# Designing a minibinder against a Bet v1-like protein

A tryptophan on a β-strand marks the binding site of this target, a Bet v1-like protein from leotiomyceta fungi. Around it lie a largely hydrophobic helix face, a group of basic side chains and a polar loop. The binder is a 63-residue miniprotein that meets this surface with two helices. All structures and binding outcomes here are computed predictions, not measurements.

Target sequence: MDSASASANRVTGVGWNVNPIEHPMTAAWSLPIEDSEFRSLIRGFQPEAMEDRWMCCTDGPDQQGSIVVHIYRSWTRKEQFQLKAKALTVDGEAGGNGTSGAEITEIKWDRGSEPNEVAEPQAKDLAAMVCRYVLGCKLEAWP

Starting binder sequence: NPAADLSPEKRRELLEYYRKMFRMYQRQYDGAVERGDDGSAEEIRELERELEYYYEQIQALEQ

The two are predicted to dock like this:
């Protein structure tokens, strides 16, 4: 397992030949998550077999505890989602060390092309399924 | 076979995920066919491969 980050198991995406979201849409998405889920978002996902259709890596956290999660289709190498998230701070500490939790704050997705563009609710549902199935995030606050 | 080792709960979750993916790609495929321009041909091939993959995963889990 090779990682350029603070975690030995963190996926970095180095050497990935990927393309950004072709038809971007952005929406607010306020979704509380646990610290373990935040760490799983940071860890990402490296496909290990042809059946793994996603690959994920994460920028950050920055000094404010914010991250950007990039979610790509491994087959096409096209970015389908970005999720912004941040650690929840407490008095006297950054990064949530004195409390549990973090928060997803924004989703960006590829709406595709007419006539069957992906709407915001559909994008949130699909991104949640990717988080749950691929990244191991329960996202219990999202139905 | 990974599908054979899944709990009933995990199998249900995975099936729901594959069905949502299949429906999303089906809609995009239908749109690409409707457009029918030169750029759509490559898009259609990519979508057909995705649809075939998810269809096969759904069939495997429904057995």
């Amino acid at each position: 397992m090779d990682s350029a980050s603070a975690s030995a198991n963190r996926v970095t995406g180095v050497g990935w030949n990927v393309n950004p979201i072709e038809h971007p849409m952005t929406a607010a998405w306020s979704l509380p998550i646990e610290d373990s889920e935040f760490r799983s978002l940071i860890r990402g996902f490296q496909p290990e077999a042809m059946e793994d259709r996603w690959m994920c890596c994460t920028d950050g956290p920055d000094q404010q505890g914010s991250i950007v999660v990039h979610i790509y289709r491994s087959w096409t190498r096209k970015e389908q989602f970005q999720l912004k998230a941040k650690a929840l701070t407490v008095d006297g500490e950054a990064g949530g060390n004195g409390t549990s939790g973090a928060e997803i704050t924004e989703i960006k997705w590829d709406r595709g092309s007419e006539p069957n563009e992906v709407a915001e609710p559909q994008a949130k549902d699909l991104a949640a399924m990717v988080c749950r199935y691929v990244l191991g995030c329960k996202l219990e606050a999202w139905p | 076979n990974p599908a054979a080792d899944l709990s009933p709960e995990k199998r249900r979750e995975l099936l729901e995920y594959y069905r949502k993916m299949f429906r999303m790609y089906q809609r995009q495929y239908d749109g690409a066919v409707e457009r029918g321009d030169d750029g759509s041909a490559e898009e259609i091939r990519e979508l057909e491969r995705e649809l075939e993959y998810y269809y096969e995963q759904i069939q495997a889990l429904e057995q």

Every substitution is in the binder. Each variant is compared with the parent sequence, meaning the best design up to that point.

1. The R35H variant is predicted to bind more weakly than the parent sequence. Binder R35, on helix 1, hydrogen-bonds to the backbone of target E114 in the polar loop. Histidine is shorter and usually uncharged, so it may be unable to make this link, although the new complex is too uncertain to confirm that. Arginine stays.

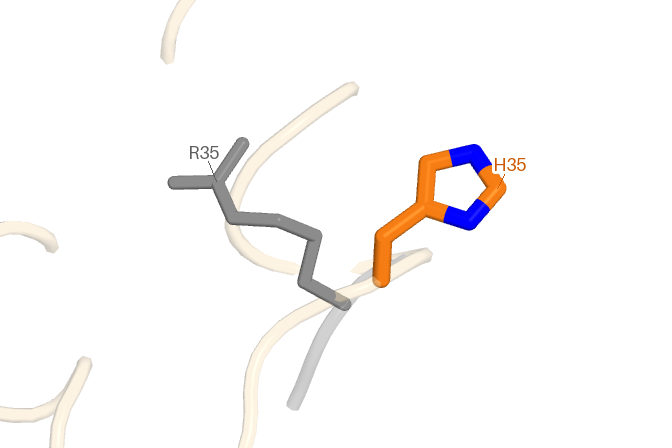
R35H, with the old binder laid onto the new pose, the old side chain gray and the new one orange; target residues, blue in other close-ups, are too distant to be drawn. Only one of the repeated predictions is pictured each time, with dashes for its possible hydrogen bonds; the text counts only contacts that most of the models share.

2. On helix 1 of the binder, M21F is predicted to strengthen binding greatly. Methionine rests against target W54 and L126, and phenylalanine keeps both contacts while also reaching target V130. The broad, rigid ring probably fills this hydrophobic space better than a flexible chain does. This variant becomes the parent sequence.

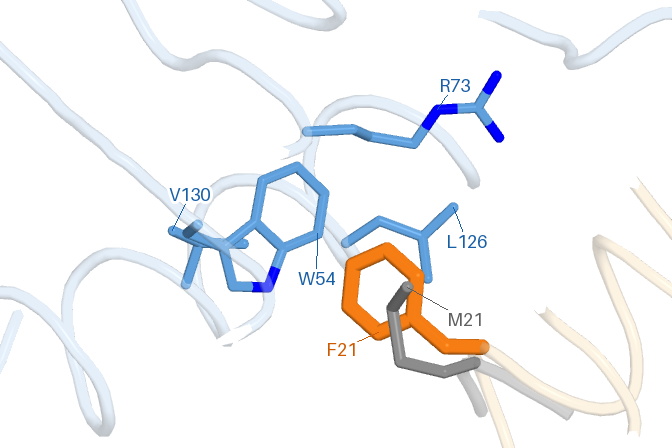
M21F with target W54, R73, L126 and V130.

3. Consider E13L with F21Y, both on helix 1. Predicted affinity is about the same as that of the parent sequence. Tyrosine preserves the packing against target W54, L126 and V130 and adds a hydrogen bond to the L126 backbone, which may only repay the cost of burying a hydroxyl. Binder position 13 loses a marginal contact with target Y133. Neither substitution is kept.

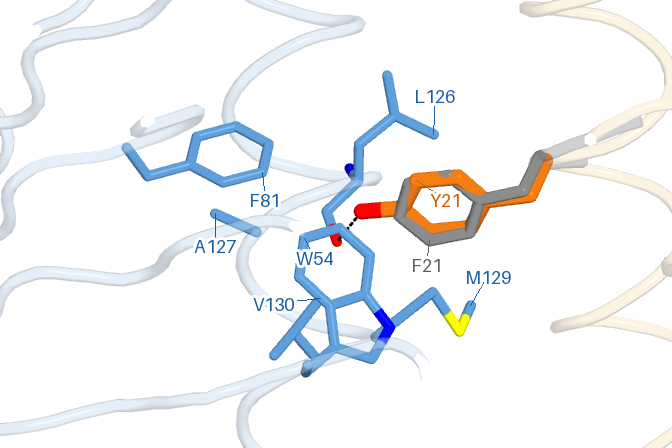
F21Y with target W54, F81, L126, A127, M129 and V130.

4. The variant with Y25R, E46K and Y53L shows greatly reduced predicted binding. In the parent sequence, Y25 hydrogen-bonds to target R73, E46 forms a salt bridge with target K78, and Y53 lies against target R53 while bonding to the backbone of target E51. The altered binder cannot be placed reliably. New positive charges facing a basic patch are a plausible cause, but their effect cannot be separated from the loss of the rings. All three are discarded.

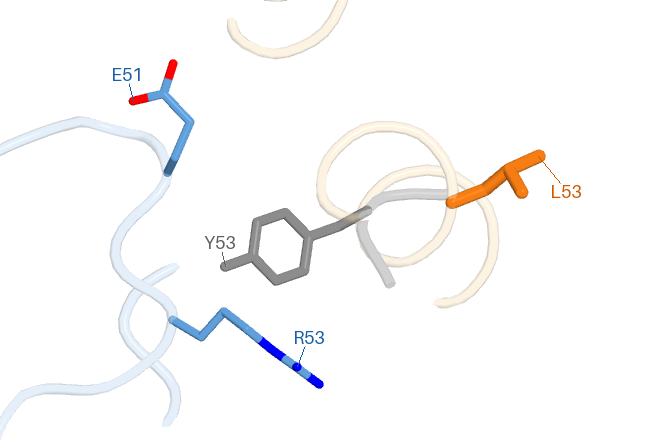
Y53L with target E51 and R53.

5. For the variant with R49F and Y54T, both on helix 2, binding is expected to deteriorate. Phenylalanine lies against target W75 as arginine did, while threonine gives up the tyrosine's faint contacts with target R53 and W54. Binder Y25 also stops packing against target R73. Looser packing around the arginines may be responsible, through either substitution. The parent sequence stands.

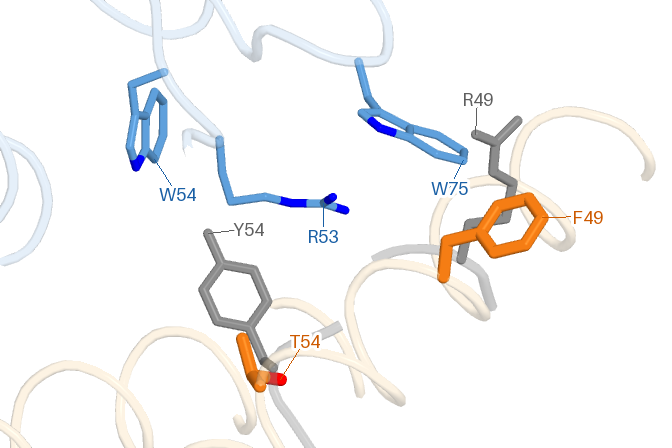
R49F and Y54T with target R53, W54 and W75.

6. The variant with Y17F and Q28N, both on helix 1, is predicted to bind far more weakly than the parent sequence. Binder Y17 hydrogen-bonds to target W54 and rests on target M129 and Y133, while binder Q28 bonds to the backbone of target N116. Removing the hydroxyl and shortening the amide side chain could break both bonds, but no dependable model of the complex emerges. Both substitutions are dropped.

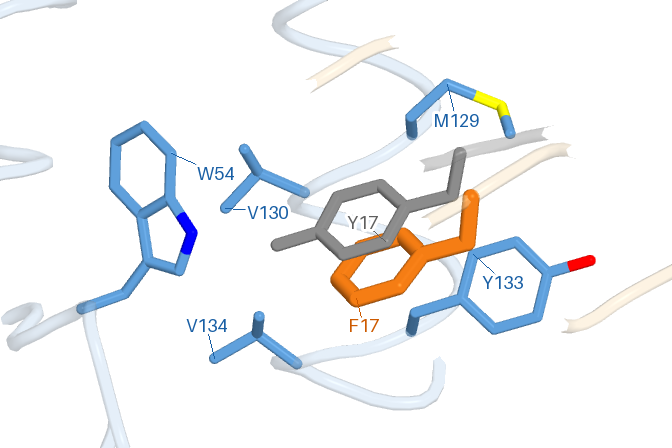
Y17F with target W54, M129, V130, Y133 and V134.

7. On helix 1 of the binder, K20G leaves predicted binding essentially as it is. Lysine lies along target M129, whereas glycine only grazes target L126. Binder F21 meanwhile gains a contact with target F81. Either the lysine contributes little or the new packing offsets its loss. K20 is retained.

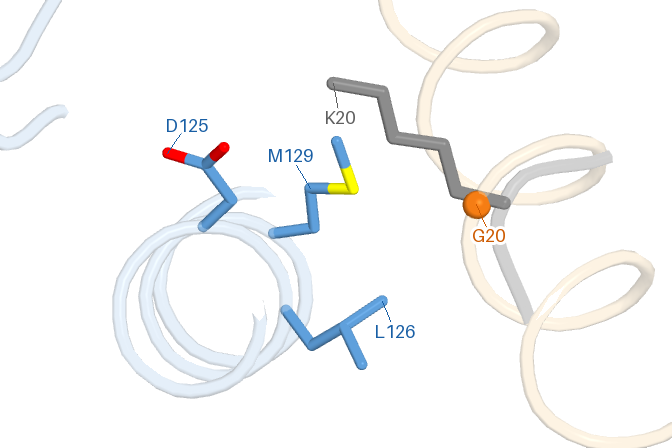
K20G with target D125, L126 and M129.

8. Consider E46F, on helix 2. Relative to the parent sequence, predicted affinity is sharply lowered. Glutamate sits against target T76 and pairs with target K78, and with phenylalanine the binder's placement becomes uncertain. A bulky nonpolar ring seems poorly suited to this polar, positively charged surface. The substitution is rejected.

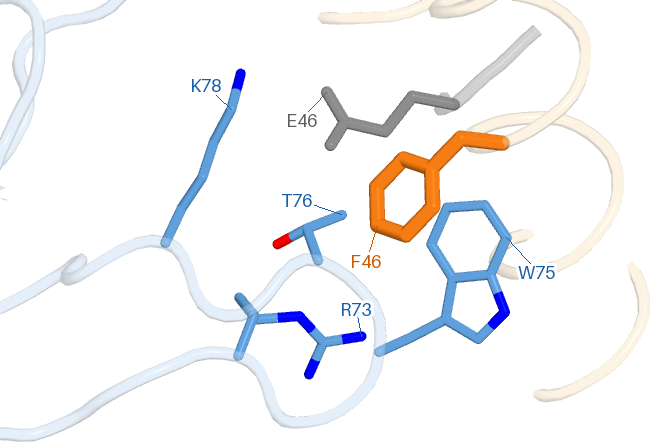
E46F with target R73, W75, T76 and K78.

9. The variant with N1W and E50Y shows much poorer computed binding. Binder N1, at the chain's tip, has no lasting contact with the target, whereas E50 on helix 2 forms salt bridges with both target R53 and R73. The variant has no trustworthy bound arrangement. Loss of the bridging carboxylate is the likelier cause, though it is not tested alone. Neither change is kept.

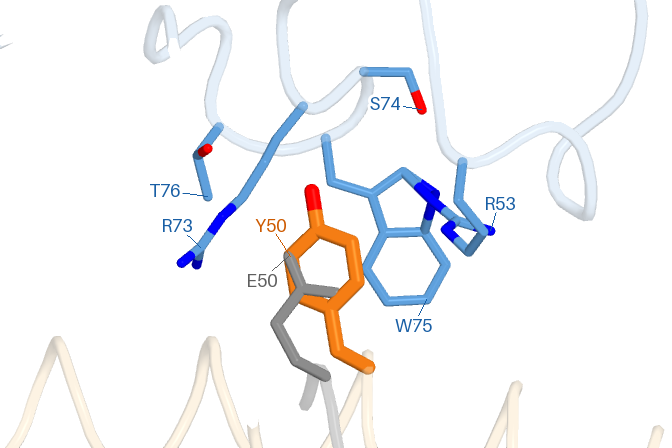
E50Y with target R53, R73, S74, W75 and T76.

10. For the variant with G31V and E34T, both on helix 1, binding is predicted to deteriorate severely. Glycine skims target E114, P115 and N116, and valine presses against N116. Threonine loses the glutamate's light touch on target P115, and binder R35 loses its bond to the target E114 backbone. Added bulk may displace the loop, and two β-branched residues may also destabilize the helix. The parent sequence is unchanged.

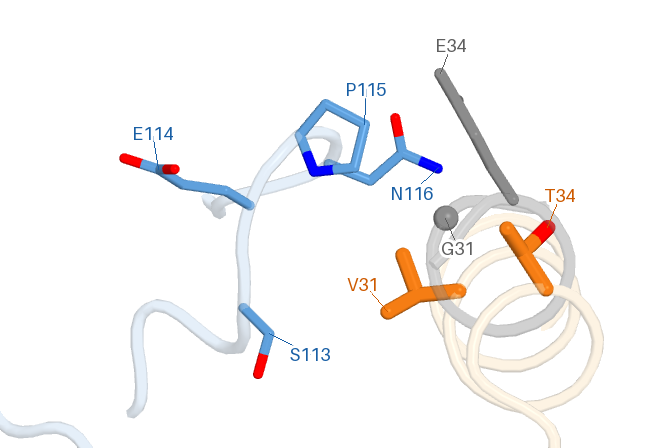
G31V and E34T with target S113, E114, P115 and N116.

11. The variant with R27N, R35N and E46D is predicted to bind much more weakly than the parent sequence. Binder N27 preserves the contacts with target N116, but N35 loses the bond to the target E114 backbone. Binder D46 still touches target T76 without pairing with K78. Elsewhere, binder E50 loses its salt bridge to target R53, binder Y25 stops packing against target R73, and binder E43 approaches the like charge of target E22. These changes probably add up, and the set is discarded.

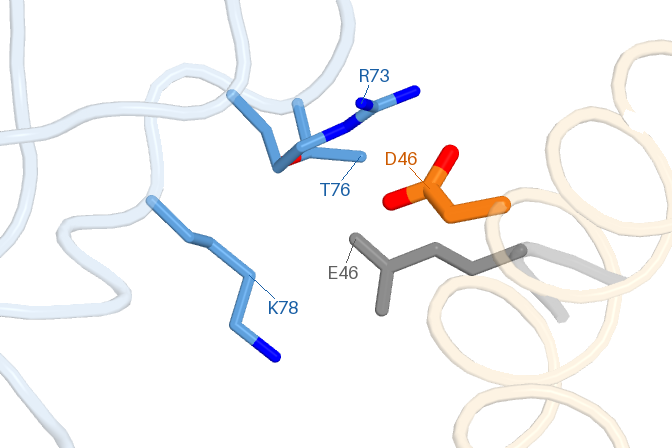
E46D with target R73, T76 and K78.

12. On helix 1 of the binder, M24I is predicted to weaken binding. Methionine spans target V118 and L126, while isoleucine reaches only L126. Both side chains are hydrophobic, so the difference probably lies in shape: isoleucine branches near the backbone and extends less far. M24 stays.

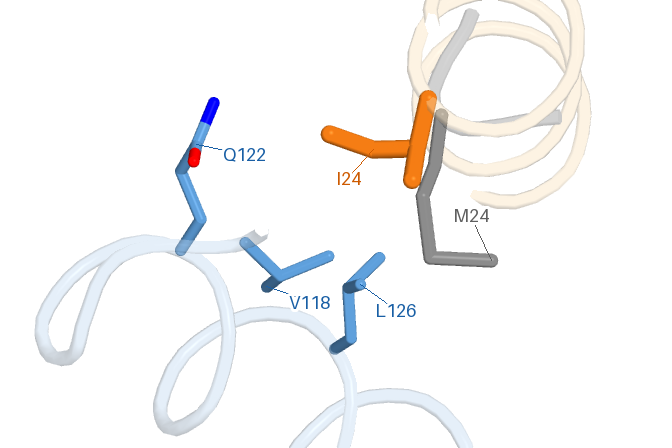
M24I with target V118, Q122 and L126.

13. Consider Q28W with E46D. Relative to the parent sequence, predicted affinity is raised. Tryptophan keeps the glutamine's hydrogen bond to the target N116 backbone and spreads across target D110, R111, G112, N116 and V118. Binder F21 gains target F81, although binder D46 lacks the salt bridge to target K78 and binder Y25 loses its bond to target R73. The broad indole contact plausibly outweighs these losses, but neither substitution is tested alone. Both enter the parent sequence.

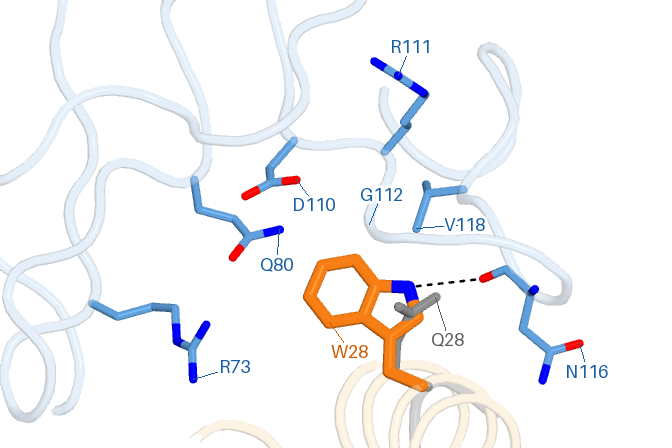
Q28W with target R73, Q80, D110, R111, G112, N116 and V118.

14. The variant with Y25F and Y53F shows improved predicted binding. Each substitution removes a hydroxyl, one from each helix. Binder Y25 by now only brushes target W54 and R73, and F25 settles against R73. Binder F53 loses a bond to the target E51 backbone but still lies on target E51 and R53, while binder R49 leaves target W75. Ring packing against the arginines appears to matter more here than the hydroxyls do. The pair is carried forward.

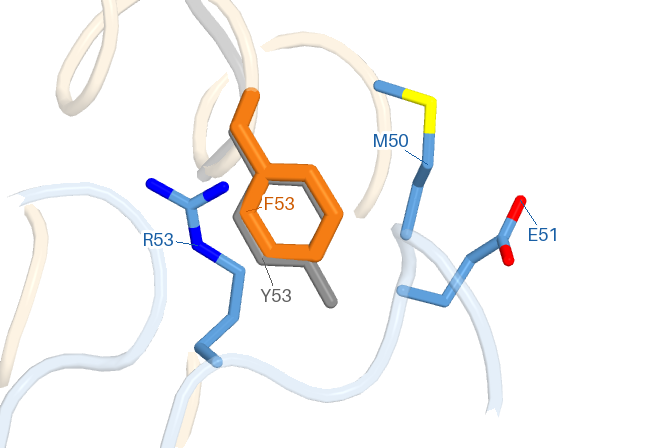
Y53F with target M50, E51 and R53.

15. For the variant with M24F and R27Q, binding is expected to remain about the same. Binder F24 keeps target V118 and L126 and adds Q80, while binder Q27 bonds to target Q122 and the backbones of N116 and E117. Packing shifts elsewhere too, and binder W28 and R35 lose their hydrogen bonds to the target loop. Gains and losses seem to cancel, and the parent sequence is retained.

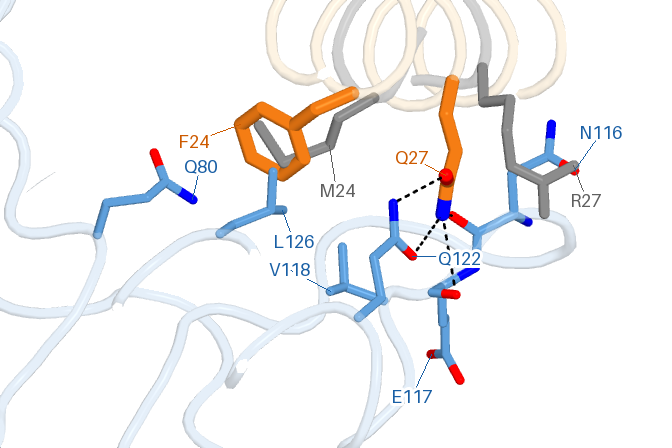
M24F and R27Q with target Q80, N116, E117, V118, Q122 and L126.

16. The variant with E13G, R27Q and E56R is predicted to bind more tightly than the parent sequence. Binder Q27 keeps a backbone hydrogen bond with target N116 and trades packing there for a bond to target Q122. Binder G13 largely withdraws from target Y133, and position 56, on helix 2, has no persistent contact before or after. Binder W28 loses its bond to target N116, and binder D46 leaves target T76. The contacts alone do not explain the gain. All three substitutions are carried forward.

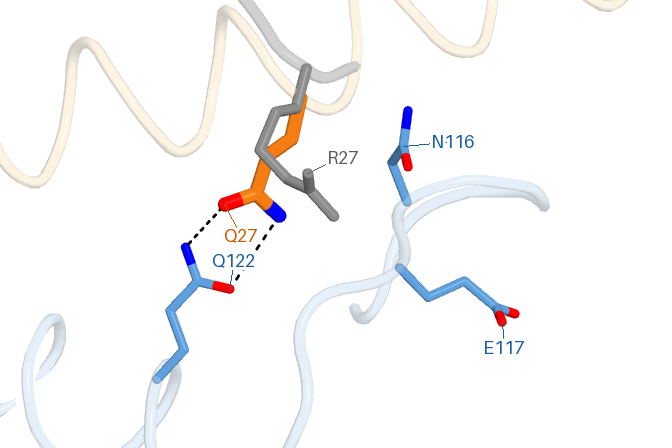
R27Q with target N116, E117 and Q122.

17. Restoring two starting residues in the binder, F21M with R56E, is predicted to weaken binding greatly. Methionine holds target W54 and L126 but loses F81 and V130, and binder M24 loses target V118. New contacts with target Y133, E117 and P115 apparently do not compensate. Binder position 56 stays clear of the target, so its charge reversal is a less likely cause than the missing ring, whose effect was isolated in variant 2. Neither reversion is kept.

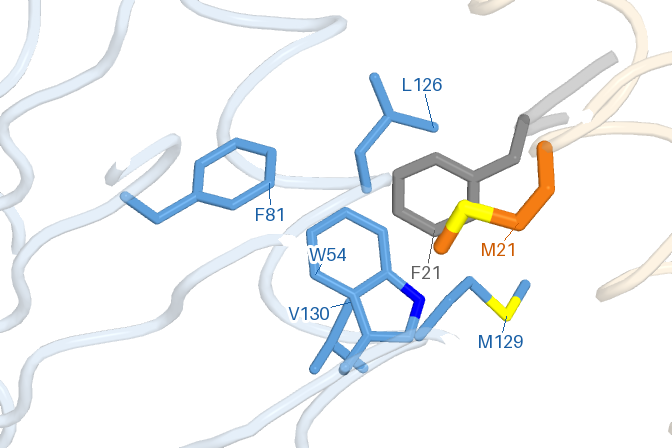
F21M with target W54, F81, L126, M129 and V130.

18. Consider F25M, E50Q and Y54F together. Relative to the parent sequence, computed affinity is greatly lowered. Neutral Q50 cannot form the salt bridges to target R53 and R73, and binder M25 scarcely reaches R73. Binder F54 gains packing against target R53, but binder F21, M24 and Q27 each lose contact with part of the site. As in variant 9, the missing charge is a strong suspect without being isolated. The parent sequence stands.

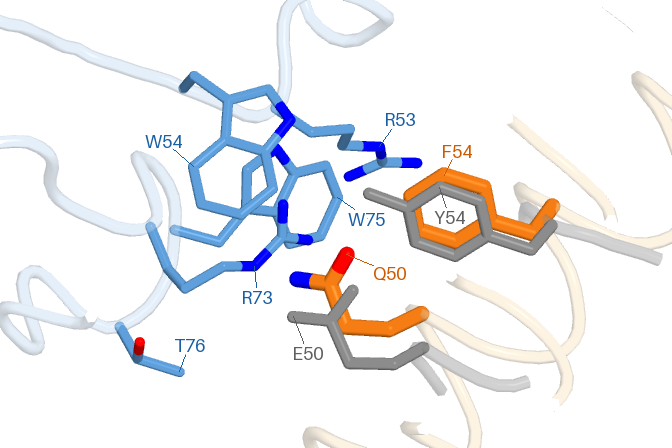
E50Q and Y54F with target R53, W54, R73, W75 and T76.

19. The variant with M24F, W28Q and E34A shows roughly unchanged predicted binding. Glutamine surrenders the tryptophan's broad contact with target D110, R111, G112 and V118, and alanine loses a faint contact with target P115. Binder F24 again adds target Q80 to V118 and L126. Since positions 24 and 28 are one helical turn apart, a ring at one may compensate for losing a ring at the other. These substitutions are not adopted.

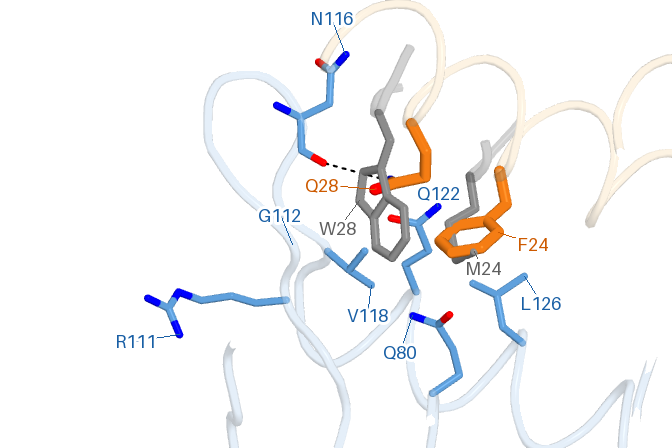
W28Q and M24F with target Q80, R111, G112, N116, V118, Q122 and L126.

The best design overall is variant 16, which carries E13G, M21F, Y25F, R27Q, Q28W, E46D, Y53F and E56R. It is predicted to bind far better than the starting design, and its interface is modelled with confidence.

Final binder sequence: NPAADLSPEKRRGLLEYYRKFFRMFQQWYDGAVERGDDGSAEEIRDLERELEFYYRQIQALEQ

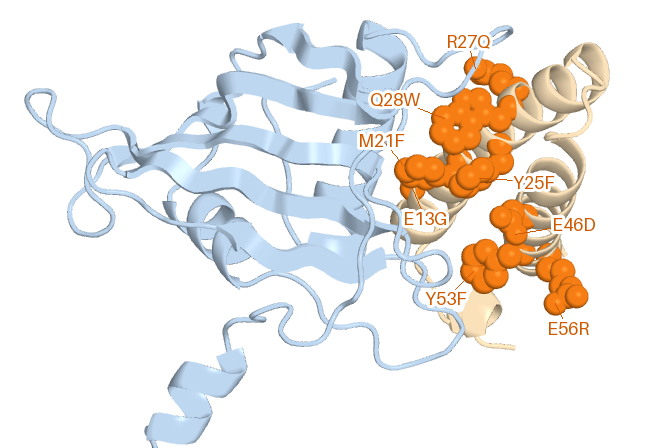
The whole final complex, with the target pale blue, the binder pale orange and the side chains that differ from the start as orange spheres.

Against this target, the predictions favor a hydrophobic center on binder helix 1. The clearest preference is for an aromatic ring at position 21, set among target W54, F81, L126 and V130, where phenylalanine far outperforms methionine and tyrosine appears tolerated. Binder position 24 suits a hydrophobic side chain long enough to reach target V118, such as methionine or phenylalanine rather than isoleucine. Binder Y17 borders this center, bonding to target W54 and resting on target M129 and Y133.

Along the target's polar loop, the favored binder has a broad tryptophan at 28, a hydrogen-bonding glutamine at 27 and a long arginine at 35. At the basic patch, it has a glutamate at 50 bridging target R53 and R73, flanked by aromatic rings at 25 and 53, with either acidic residue at 46. Much of this evidence comes from combined substitutions, so it supports the arrangement more firmly than any one residue. The predictions disfavor shortening binder R35 or placing a nonpolar ring at 46. They also disfavor combinations that neutralize position 50, direct positive charges at the basic patch, put β-branched residues at 31 and 34, or remove the Y17 hydroxyl while shortening the side chain at 28.